The target is nitrogen regulatory protein P-II.

Target sequence: MIQTFTRKRIDILVDAPLTDWLVEKARQAGIPHHSLLPVHSGEGRSGTWRDDDGFGSVAKRMFVAVSNEEKVGHLLELLAPRIETHGLVITVYDVEVIRGERF

Starting antibody Fv, with each chain numbered sequentially: VH: EVQLVESGGGLVKPGGSLRLSCAASGFDFSYSSMHWVRQTPEKRLEWVATIQSDSEYKYFPDSVKGRFTISRDNAKNSLYLQMNSLRAEDTAVYYCARVRLSLSRGIYPGTDVWGQGTTVTVSS VL: DIVMTQTPLSLSVTPGQPASISCKSSQRLRSVFTNNALNWYLQKPGQSPQLLIYYASRRFSGVPDRFSGSGSGTDFTLKISRVEAEDVGVYYCMQDVNGRLTFGGGTKVEIK

A model of the two together, with the target as the first chain:
Amino acid sequence: MIQTFTRKRIDILVDAPLTDWLVEKARQAGIPHHSLLPVHSGEGRSGTWRDDDGFGSVAKRMFVAVSNEEKVGHLLELLAPRIETHGLVITVYDVEVIRGERF
Amino acid sequence: EVQLVESGGGLVKPGGSLRLSCAASGFDFSYSSMHWVRQTPEKRLEWVATIQSDSEYKYFPDSVKGRFTISRDNAKNSLYLQMNSLRAEDTAVYYCARVRLSLSRGIYPGTDVWGQGTTVTVSS
Amino acid sequence: DIVMTQTPLSLSVTPGQPASISCKSSQRLRSVFTNNALNWYLQKPGQSPQLLIYYASRRFSGVPDRFSGSGSGTDFTLKISRVEAEDVGVYYCMQDVNGRLTFGGGTKVEIK
């Protein structure tokens, strides 16, 4: 039987120009490791976007990290004032991880 | 145990200044947003200031904006409220309060712990 | 600012009987964290406020199950199913939608 550990995964949809800012907030929260996934296209409440439409400021990235409850909570506290103004879409959910001592 | 202890209250004349302190213990202060909330002699509760854990965001109601400043020293587990140009309507018991996020009970930026309060009286 | 209107201003309750307190907001209490950014506090005589209910209906740790919160939108209710002597004090609702807190005017609960 494979042993798993429960952790938190946080996914944040963010405008591409804001990714460095978001990564720095995550580092401040004690979440130094992440993945940034390109987002080909999508549709949200404020309209649609495409990765390669000639206006780089409208392209989106998905920030993905796995951490613990305390650190994810700290990141959310740091982001809270800008969730609306920066148009962040944030999901947090429980995951089971293999090698949980690494997270 | 989680504790917040306010100090620095006293009697001051209108137009004067006062600095309040809040000492925190029993939790990791550096990860918590903090509020100052006051209770008037009429027992109304009024929010006065908020500071985020890294001091990047500070919020004030219009009634004190420009007169009050908020700061923190995470190394000393201390929160401060500098009150300038004090008015009679600033007379109150001042509480510091902790904001806590808890993912085990959902994401909640709630005010779960309050100090005992320190009294500020502004009168001639 | 979001105005919080609390009724009644005071409540005199026979021990063991239920009590109900209403809180109405001037707009919906939607925040980035919840659609029900409404909290209930109790300030017992000589003490600082203590959290009872958050997110309108969730009981804070250590709060007896005789306390319950309900409501959504702009209308919220705190109920005490059986009032006990230690429940005496002033109850406040509070909203924290955008980090700018406002409180209801308070409801004094006493035993008659």
């Amino acid at each position: 039987m494979i042993q798993t550990f429960t952790r938190k995964r946080i996914d944040i949809l963010v405008d591409a120009p804001l990714t460095d800012w978001l990564v720095e907030k995550a580092r401040q929260a004690g979440i130094p490791h992440h993945s940034l996934l390109p987002v080909h296209s999508g549709e949200g409440r404020s309209g649609t976007w495409r990765d390669d439409d000639g206006f780089g400021s409208v392209a989106k990235r998905m920030f993905v990290a796995v951490s613990n409850e305390e650190k994810v909570g700290h990141l959310l506290e740091l982001l809270a004032p800008r969730i609306e103004t920066h148009g962040l879409v944030i999901t947090v959910y429980d995951v089971e991880v293999i090698r949980g001592e690494r997270f | 145990e989680v504790q917040l202890v306010e100090s620095g209250g006293g009697l001051v004349k209108p137009g004067g200044s006062l600095r309040l302190s809040c000492a925190a213990s029993g939790f990791d202060f550096s990860y918590s947003s903090m509020h100052w909330v006051r209770q008037t002699p009429e027992k109304r509760l009024e929010w006065v200031a908020t500071i985020q854990s890294d001091s990047e965001y500070k919020y004030f109601p219009d009634s004190v904006k420009g007169r009050f400043t908020i700061s923190r020293d995470n190394a000393k587990n201390s929160l401060y409220l500098q009150m300038n140009s004090l008015r009679a309507e600033d007379t109150a018991v001042y509480y510091c309060a902790r904001v806590r996020l808890s993912l085990s009970r959902g994401i909640y930026p709630g005010t779960d712990v309050w100090g005992q309060g320190t009294t500020v009286t502004v009168s001639s | 600012d979001i105005v919080m209107t609390q009724t009644p201003l005071s409540l005199s309750v026979t021990p063991g009987q239920p009590a109900s307190i209403s809180c109405k907001s001037s707009q919906r209490l939607r925040s980035v964290f919840t659609n029900n950014a409404l909290n209930w506090y109790l300030q017992k005589p000589g003490q600082s406020p203590q959290l009872l209910i958050y997110y309108a209906s969730r009981r804070f740790s250590g709060v007896p199950d005789r306390f319950s919160g309900s409501g959504s939108g702009t209308d919220f209710t705190l109920k005490i199913s059986r009032v006990e002597a230690e429940d005496v004090g002033v109850y406040y609702c509070m909203q924290d939608v955008n980090g700018r807190l406002t409180f209801g005017g308070g409801t004094k609960v006493e035993i008659k």

All structures and effects described here are computed predictions, and real binding may differ.

## Mutant 1: heavy Y57R

Arginine replaces heavy Tyr57 in CDR-H2. The tyrosine has no assignable partners, because the starting design cannot be placed reliably on the target. The mutant ranks lower. Its placement is also uncertain, so contacts cannot explain the drop, and the start remains the working design.

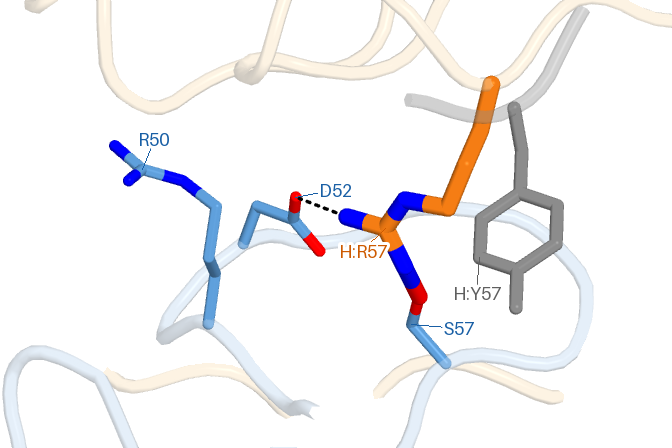
Overlay of heavy Y57R near target Arg50, Asp52 and Ser57, with the old side chain gray, the new one orange and target residues blue. In every panel, a dashed line is a polar contact in that particular model; a bond that most other predictions lack is treated as absent in the text.

## Mutant 2: heavy S102R

Heavy Ser102 in CDR-H3, likewise without known partners, becomes arginine. The ranking is essentially unchanged. Adding a long, positive side chain leaves the binding mode unresolved, and the serine stays.

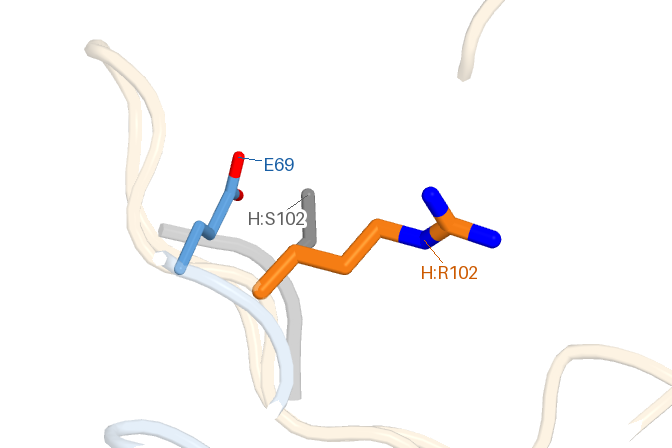
Heavy S102R beside target Glu69.

## Mutant 3: light F33E

In CDR-L1, light Phe33, whose contacts are undefined, gives way to glutamate. This mutation is predicted to weaken binding. Trading an aromatic ring for a charge may remove useful hydrophobic surface, but there is no dependable complex to confirm it.

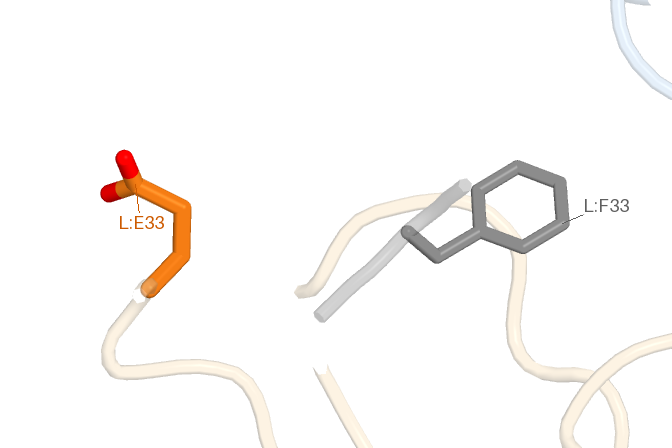
Overlay of light F33E, with no target residue close enough to draw.

## Mutant 4: heavy L101Y

Tyrosine replaces heavy Leu101, a CDR-H3 residue with no established contacts. The mutant ranks higher and becomes the working design. The antibody now adopts a credible position, with heavy Tyr101 lying against Gly73, Leu76 and Glu77 on a target helix. Glycine leaves a shallow patch on a helix surface, which a broad, flat ring probably covers better than a branched leucine.

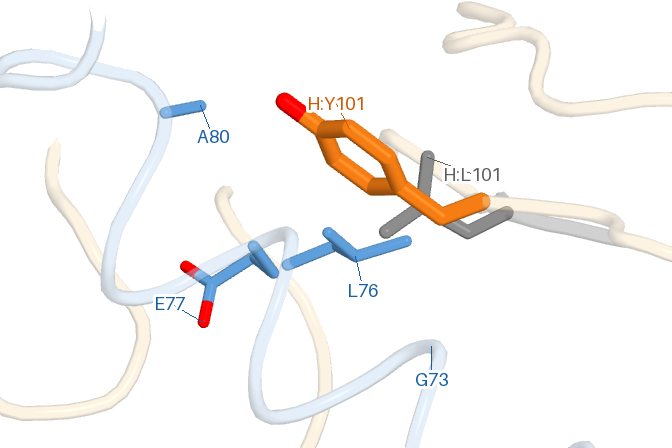
Heavy L101Y with target Gly73, Leu76, Glu77 and Ala80.

## Mutant 5: heavy S53G

Heavy Ser53 in CDR-H2 hydrogen-bonds to target His74 and Glu77, and its backbone also bonds to that glutamate. With glycine here, the mutant ranks far lower than the working design. It has no reliable placement, plausibly because glycine removes the bonding hydroxyl and makes the loop more flexible.

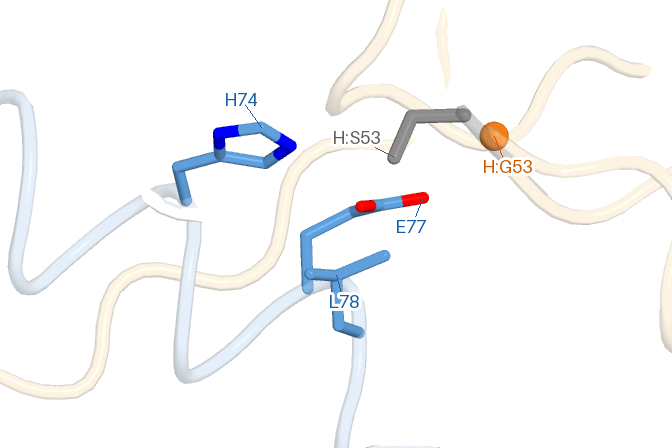
Overlay of heavy S53G with target His74, Glu77 and Leu78.

## Mutant 6: heavy Y57R

Arginine again replaces heavy Tyr57, which in the present working design rests on target Pro81 and Arg82 and hydrogen-bonds to the latter. Binding is predicted to weaken greatly. The arrangement of the complex becomes uncertain; likely causes are the loss of ring packing and a positive charge brought close to target Arg82.

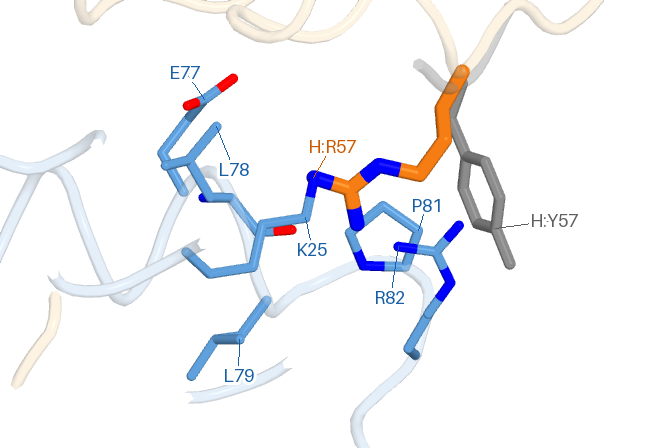
Overlay of heavy Y57R near target Lys25, Pro81 and Arg82.

## Mutant 7: heavy S33H

Heavy Ser33 in CDR-H1 sits against target Glu77, hydrogen-bonding to it through both side chain and backbone. A histidine in its place ranks far lower. No clear binding mode remains. Although histidine can form hydrogen bonds, its ring is probably too large for such a close approach.

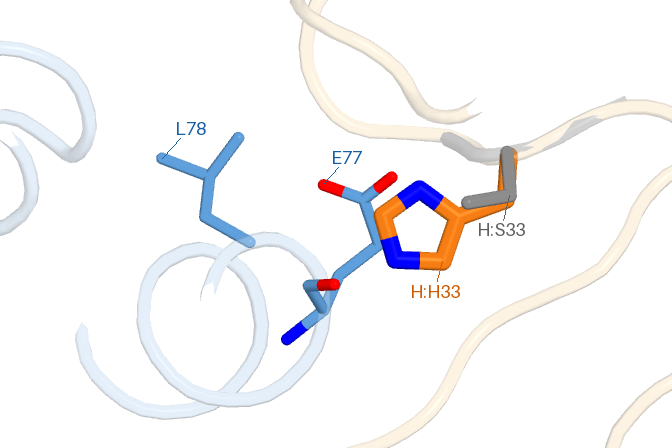
Overlay of heavy S33H with target Glu77 and Leu78.

## Mutant 8: heavy S32R

The neighboring heavy Ser32, which only grazes target Glu77, becomes arginine. The change is predicted to weaken binding sharply, and the antibody loses its defined position. So slight a contact does not explain the result, though a bulky arginine might distort CDR-H1 or crowd the interface.

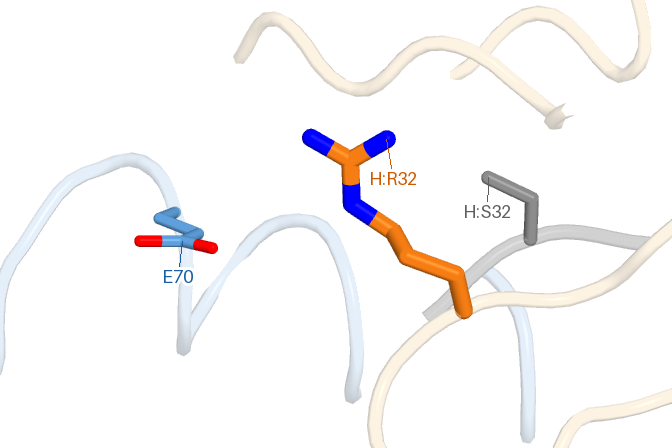
Heavy S32R near target Glu70.

## Mutant 9: light F33T

Threonine replaces light Phe33, whose ring covers target Ala80 and Ile83. This mutant ranks lower. The threonine still touches target Ile83 but no longer reaches Ala80, and the backbone hydrogen bond from heavy Ser33 to target Glu77 is lost. Together with the earlier glutamate result, this suggests that the nonpolar patch prefers a large hydrophobic partner.

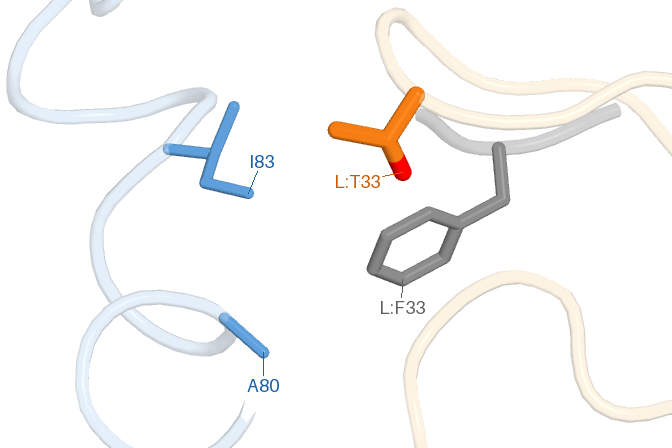
Light F33T with target Ala80 and Ile83.

## Mutant 10: heavy S53I

Heavy Ser53, the hydrogen-bonding partner of target His74 and Glu77, becomes isoleucine. Predicted binding is much weaker, and the mutant cannot be positioned with confidence. Isoleucine has no hydroxyl and probably forces branched, nonpolar bulk into a tight polar site.

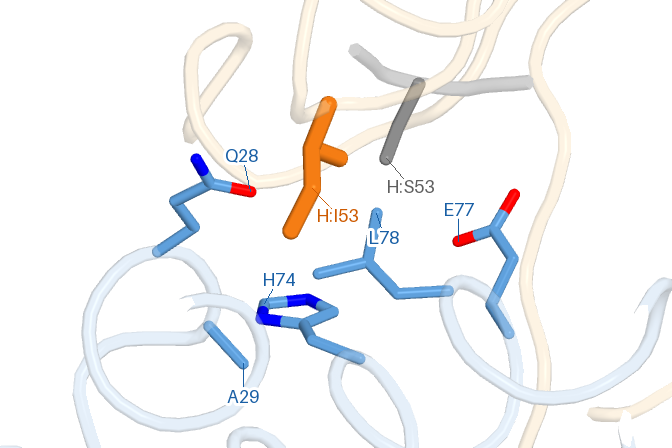
Heavy S53I among target Gln28, Ala29, His74, Glu77 and Leu78.

## Mutant 11: heavy Y101T

Heavy Tyr101, which spans target Gly73, Leu76 and Glu77, is exchanged for threonine. The mutation is predicted to weaken binding. As with leucine at this position, the complex is poorly defined. Threonine offers a hydroxyl but no ring, which points to the tyrosine's reach and flat surface as its useful features.

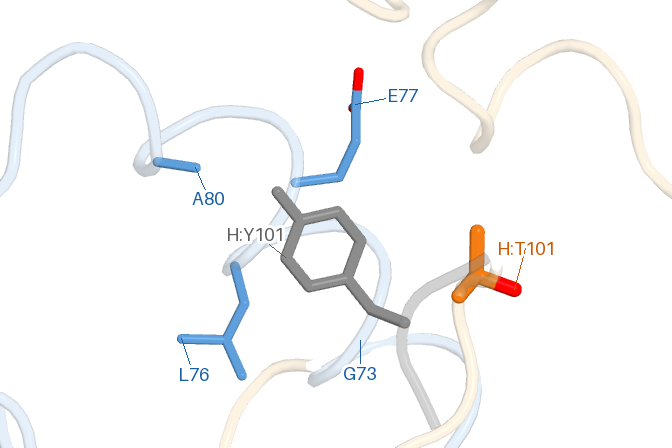
Overlay of heavy Y101T with target Gly73, Leu76, Glu77 and Ala80.

## Mutant 12: heavy E56K

Heavy Glu56 in CDR-H2 forms salt bridges with target Lys25 and Arg82. Substituting lysine gives a mutant that ranks far lower and has no settled orientation. The charge reversal presumably turns attraction to this basic patch into repulsion.

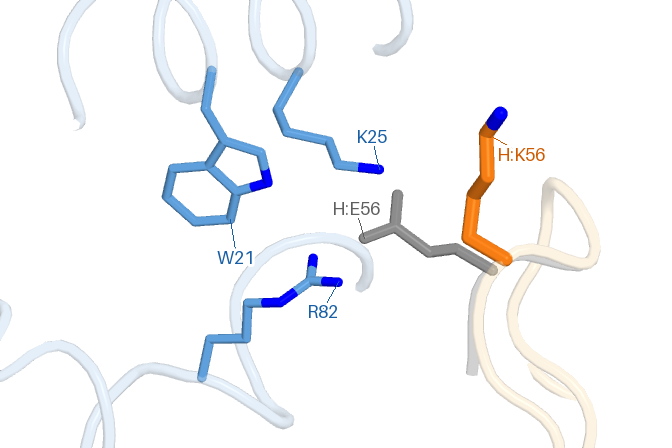
Overlay of heavy E56K with target Trp21, Lys25 and Arg82.

## Mutant 13: heavy S53N

Asparagine takes the place of heavy Ser53, which bonds to target His74 and Glu77. The mutant ranks far below the working design, with no trustworthy new contacts. Polarity alone is apparently insufficient. Taken together, glycine, isoleucine and asparagine suggest that this site needs both the small size of serine and its hydroxyl.

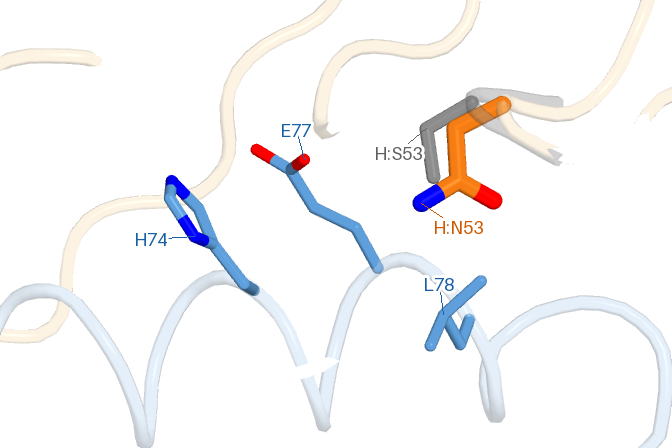
Heavy S53N with target His74, Glu77 and Leu78.

## Mutant 14: heavy D54H

Histidine replaces heavy Asp54, a CDR-H2 residue that makes a salt bridge with target Lys25 and leans on target Leu78. A large loss of binding is predicted, and the antibody's placement becomes doubtful. Being bulkier and mostly neutral, histidine is unlikely to preserve the charge pairing.

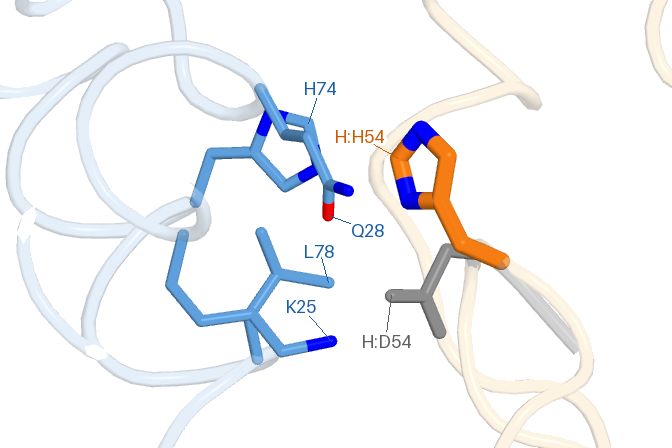
Overlay of heavy D54H with target Lys25, Gln28, His74 and Leu78.

## Mutant 15: heavy Y57F

Heavy Tyr57, lying against target Pro81 and Arg82 with a hydrogen bond to the arginine, becomes phenylalanine. This mutation is predicted to strengthen binding and joins heavy L101Y in the working design.

The ring keeps its packing partners without the hydrogen bond. Elsewhere, heavy Leu103 gains a backbone hydrogen bond to target Lys8, while heavy Ser33 loses its backbone bond to target Glu77. Given the arginine results, the ring seems to be what matters at this position, and the gain may come from a small shift across the interface.

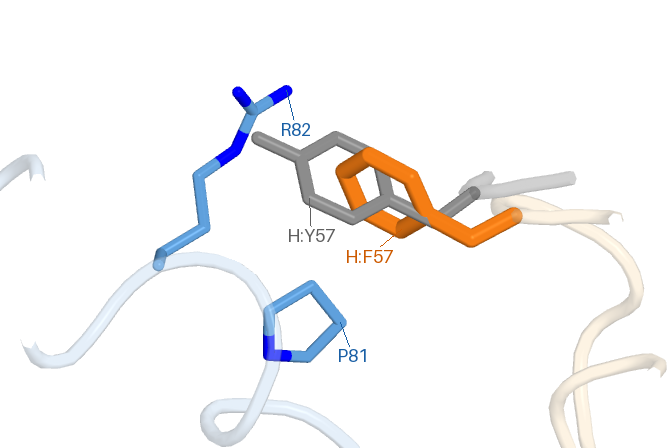
Heavy Y57F with target Pro81 and Arg82.

## Mutant 16: heavy Y101R

Heavy Tyr101, now touching target Gly73 and Glu77, is changed to arginine. The mutant ranks far lower. Arginine could in principle pair with nearby target glutamates, yet no convincing complex emerges. Length and complementary charge apparently cannot substitute for an aromatic face on this helix.

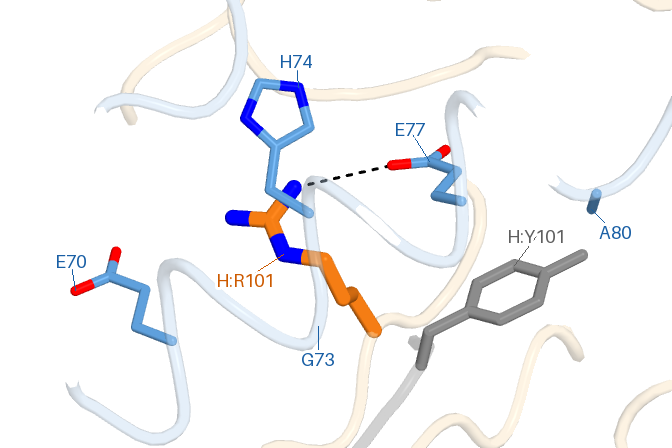
Heavy Y101R among target Glu70, Gly73, His74, Glu77 and Ala80.

## Mutant 17: heavy Q52W

Heavy Gln52 in CDR-H2 hydrogen-bonds to the backbone of target Glu77 and Leu78 and touches target Pro81. Tryptophan here is predicted to weaken binding severely, leaving the binding mode unclear. Its rigid indole probably neither fits the space nor reproduces the bonds of the glutamine amide.

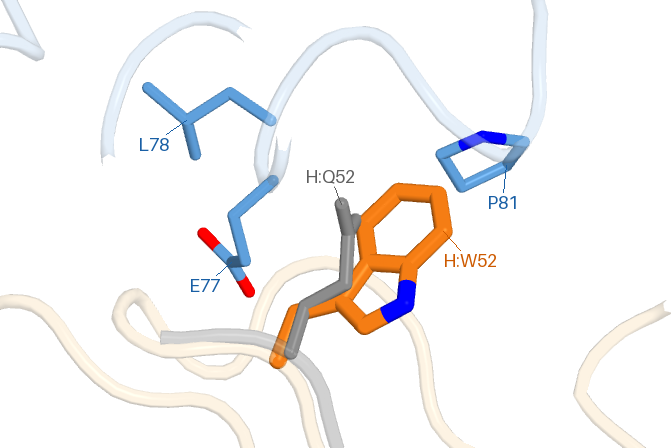
Overlay of heavy Q52W with target Glu77, Leu78 and Pro81.

## Mutant 18: heavy D28T

Threonine replaces heavy Asp28 in CDR-H1, whose negative charge lies near that of target Glu70. The mutant ranks higher and becomes the working design. Heavy Thr28 hydrogen-bonds to the same glutamate, so the likely benefit is the exchange of a repulsion for a favorable polar contact.

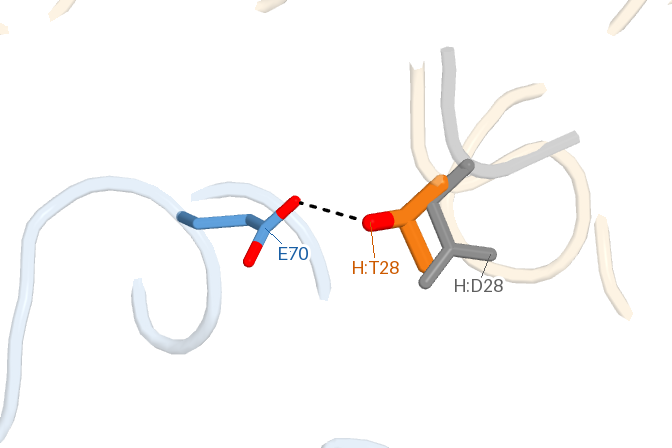
Heavy D28T beside target Glu70.

## What the target asks of a binder

The best design of the series carries heavy D28T, Y57F and L101Y. It ranks far higher than the start, and its interface is predicted with moderate confidence.

Final sequence: VH: EVQLVESGGGLVKPGGSLRLSCAASGFTFSYSSMHWVRQTPEKRLEWVATIQSDSEFKYFPDSVKGRFTISRDNAKNSLYLQMNSLRAEDTAVYYCARVRYSLSRGIYPGTDVWGQGTTVTVSS VL: DIVMTQTPLSLSVTPGQPASISCKSSQRLRSVFTNNALNWYLQKPGQSPQLLIYYASRRFSGVPDRFSGSGSGTDFTLKISRVEAEDVGVYYCMQDVNGRLTFGGGTKVEIK

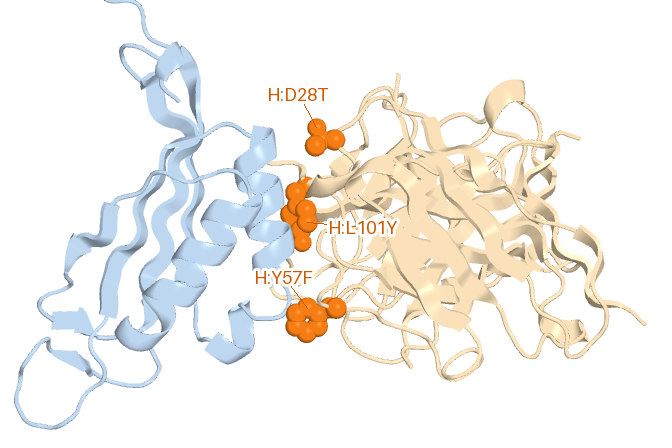
The whole final complex, with the target pale blue, the antibody pale orange and the side chains changed by heavy D28T, Y57F and L101Y as orange spheres.

The predictions favor aromatic rings at heavy 101, over target Gly73, Leu76 and Glu77; at heavy 57, against target Pro81 and Arg82, where phenylalanine outranks tyrosine; and at light 33, on target Ala80 and Ile83. Heavy Tyr31, Leu103 and Ile107 and light Val32 add further packing, although no mutant tests them.

Around target Glu77, the preference is for closely fitting hydrogen-bond partners: serines at heavy 33 and 53, and a glutamine at heavy 52 to reach the target backbone. Acidic residues at heavy 54 and 56 suit the basic patch of target Lys25 and Arg82, whereas a neutral hydroxyl at heavy 28 suits target Glu70.

The predictions disfavor added bulk at heavy 32, 33, 52 and 53, loss of the hydroxyl at heavy 53, nonaromatic replacements at heavy 57, heavy 101 or light 33, and any change that breaks the salt bridges or sets like charges face to face.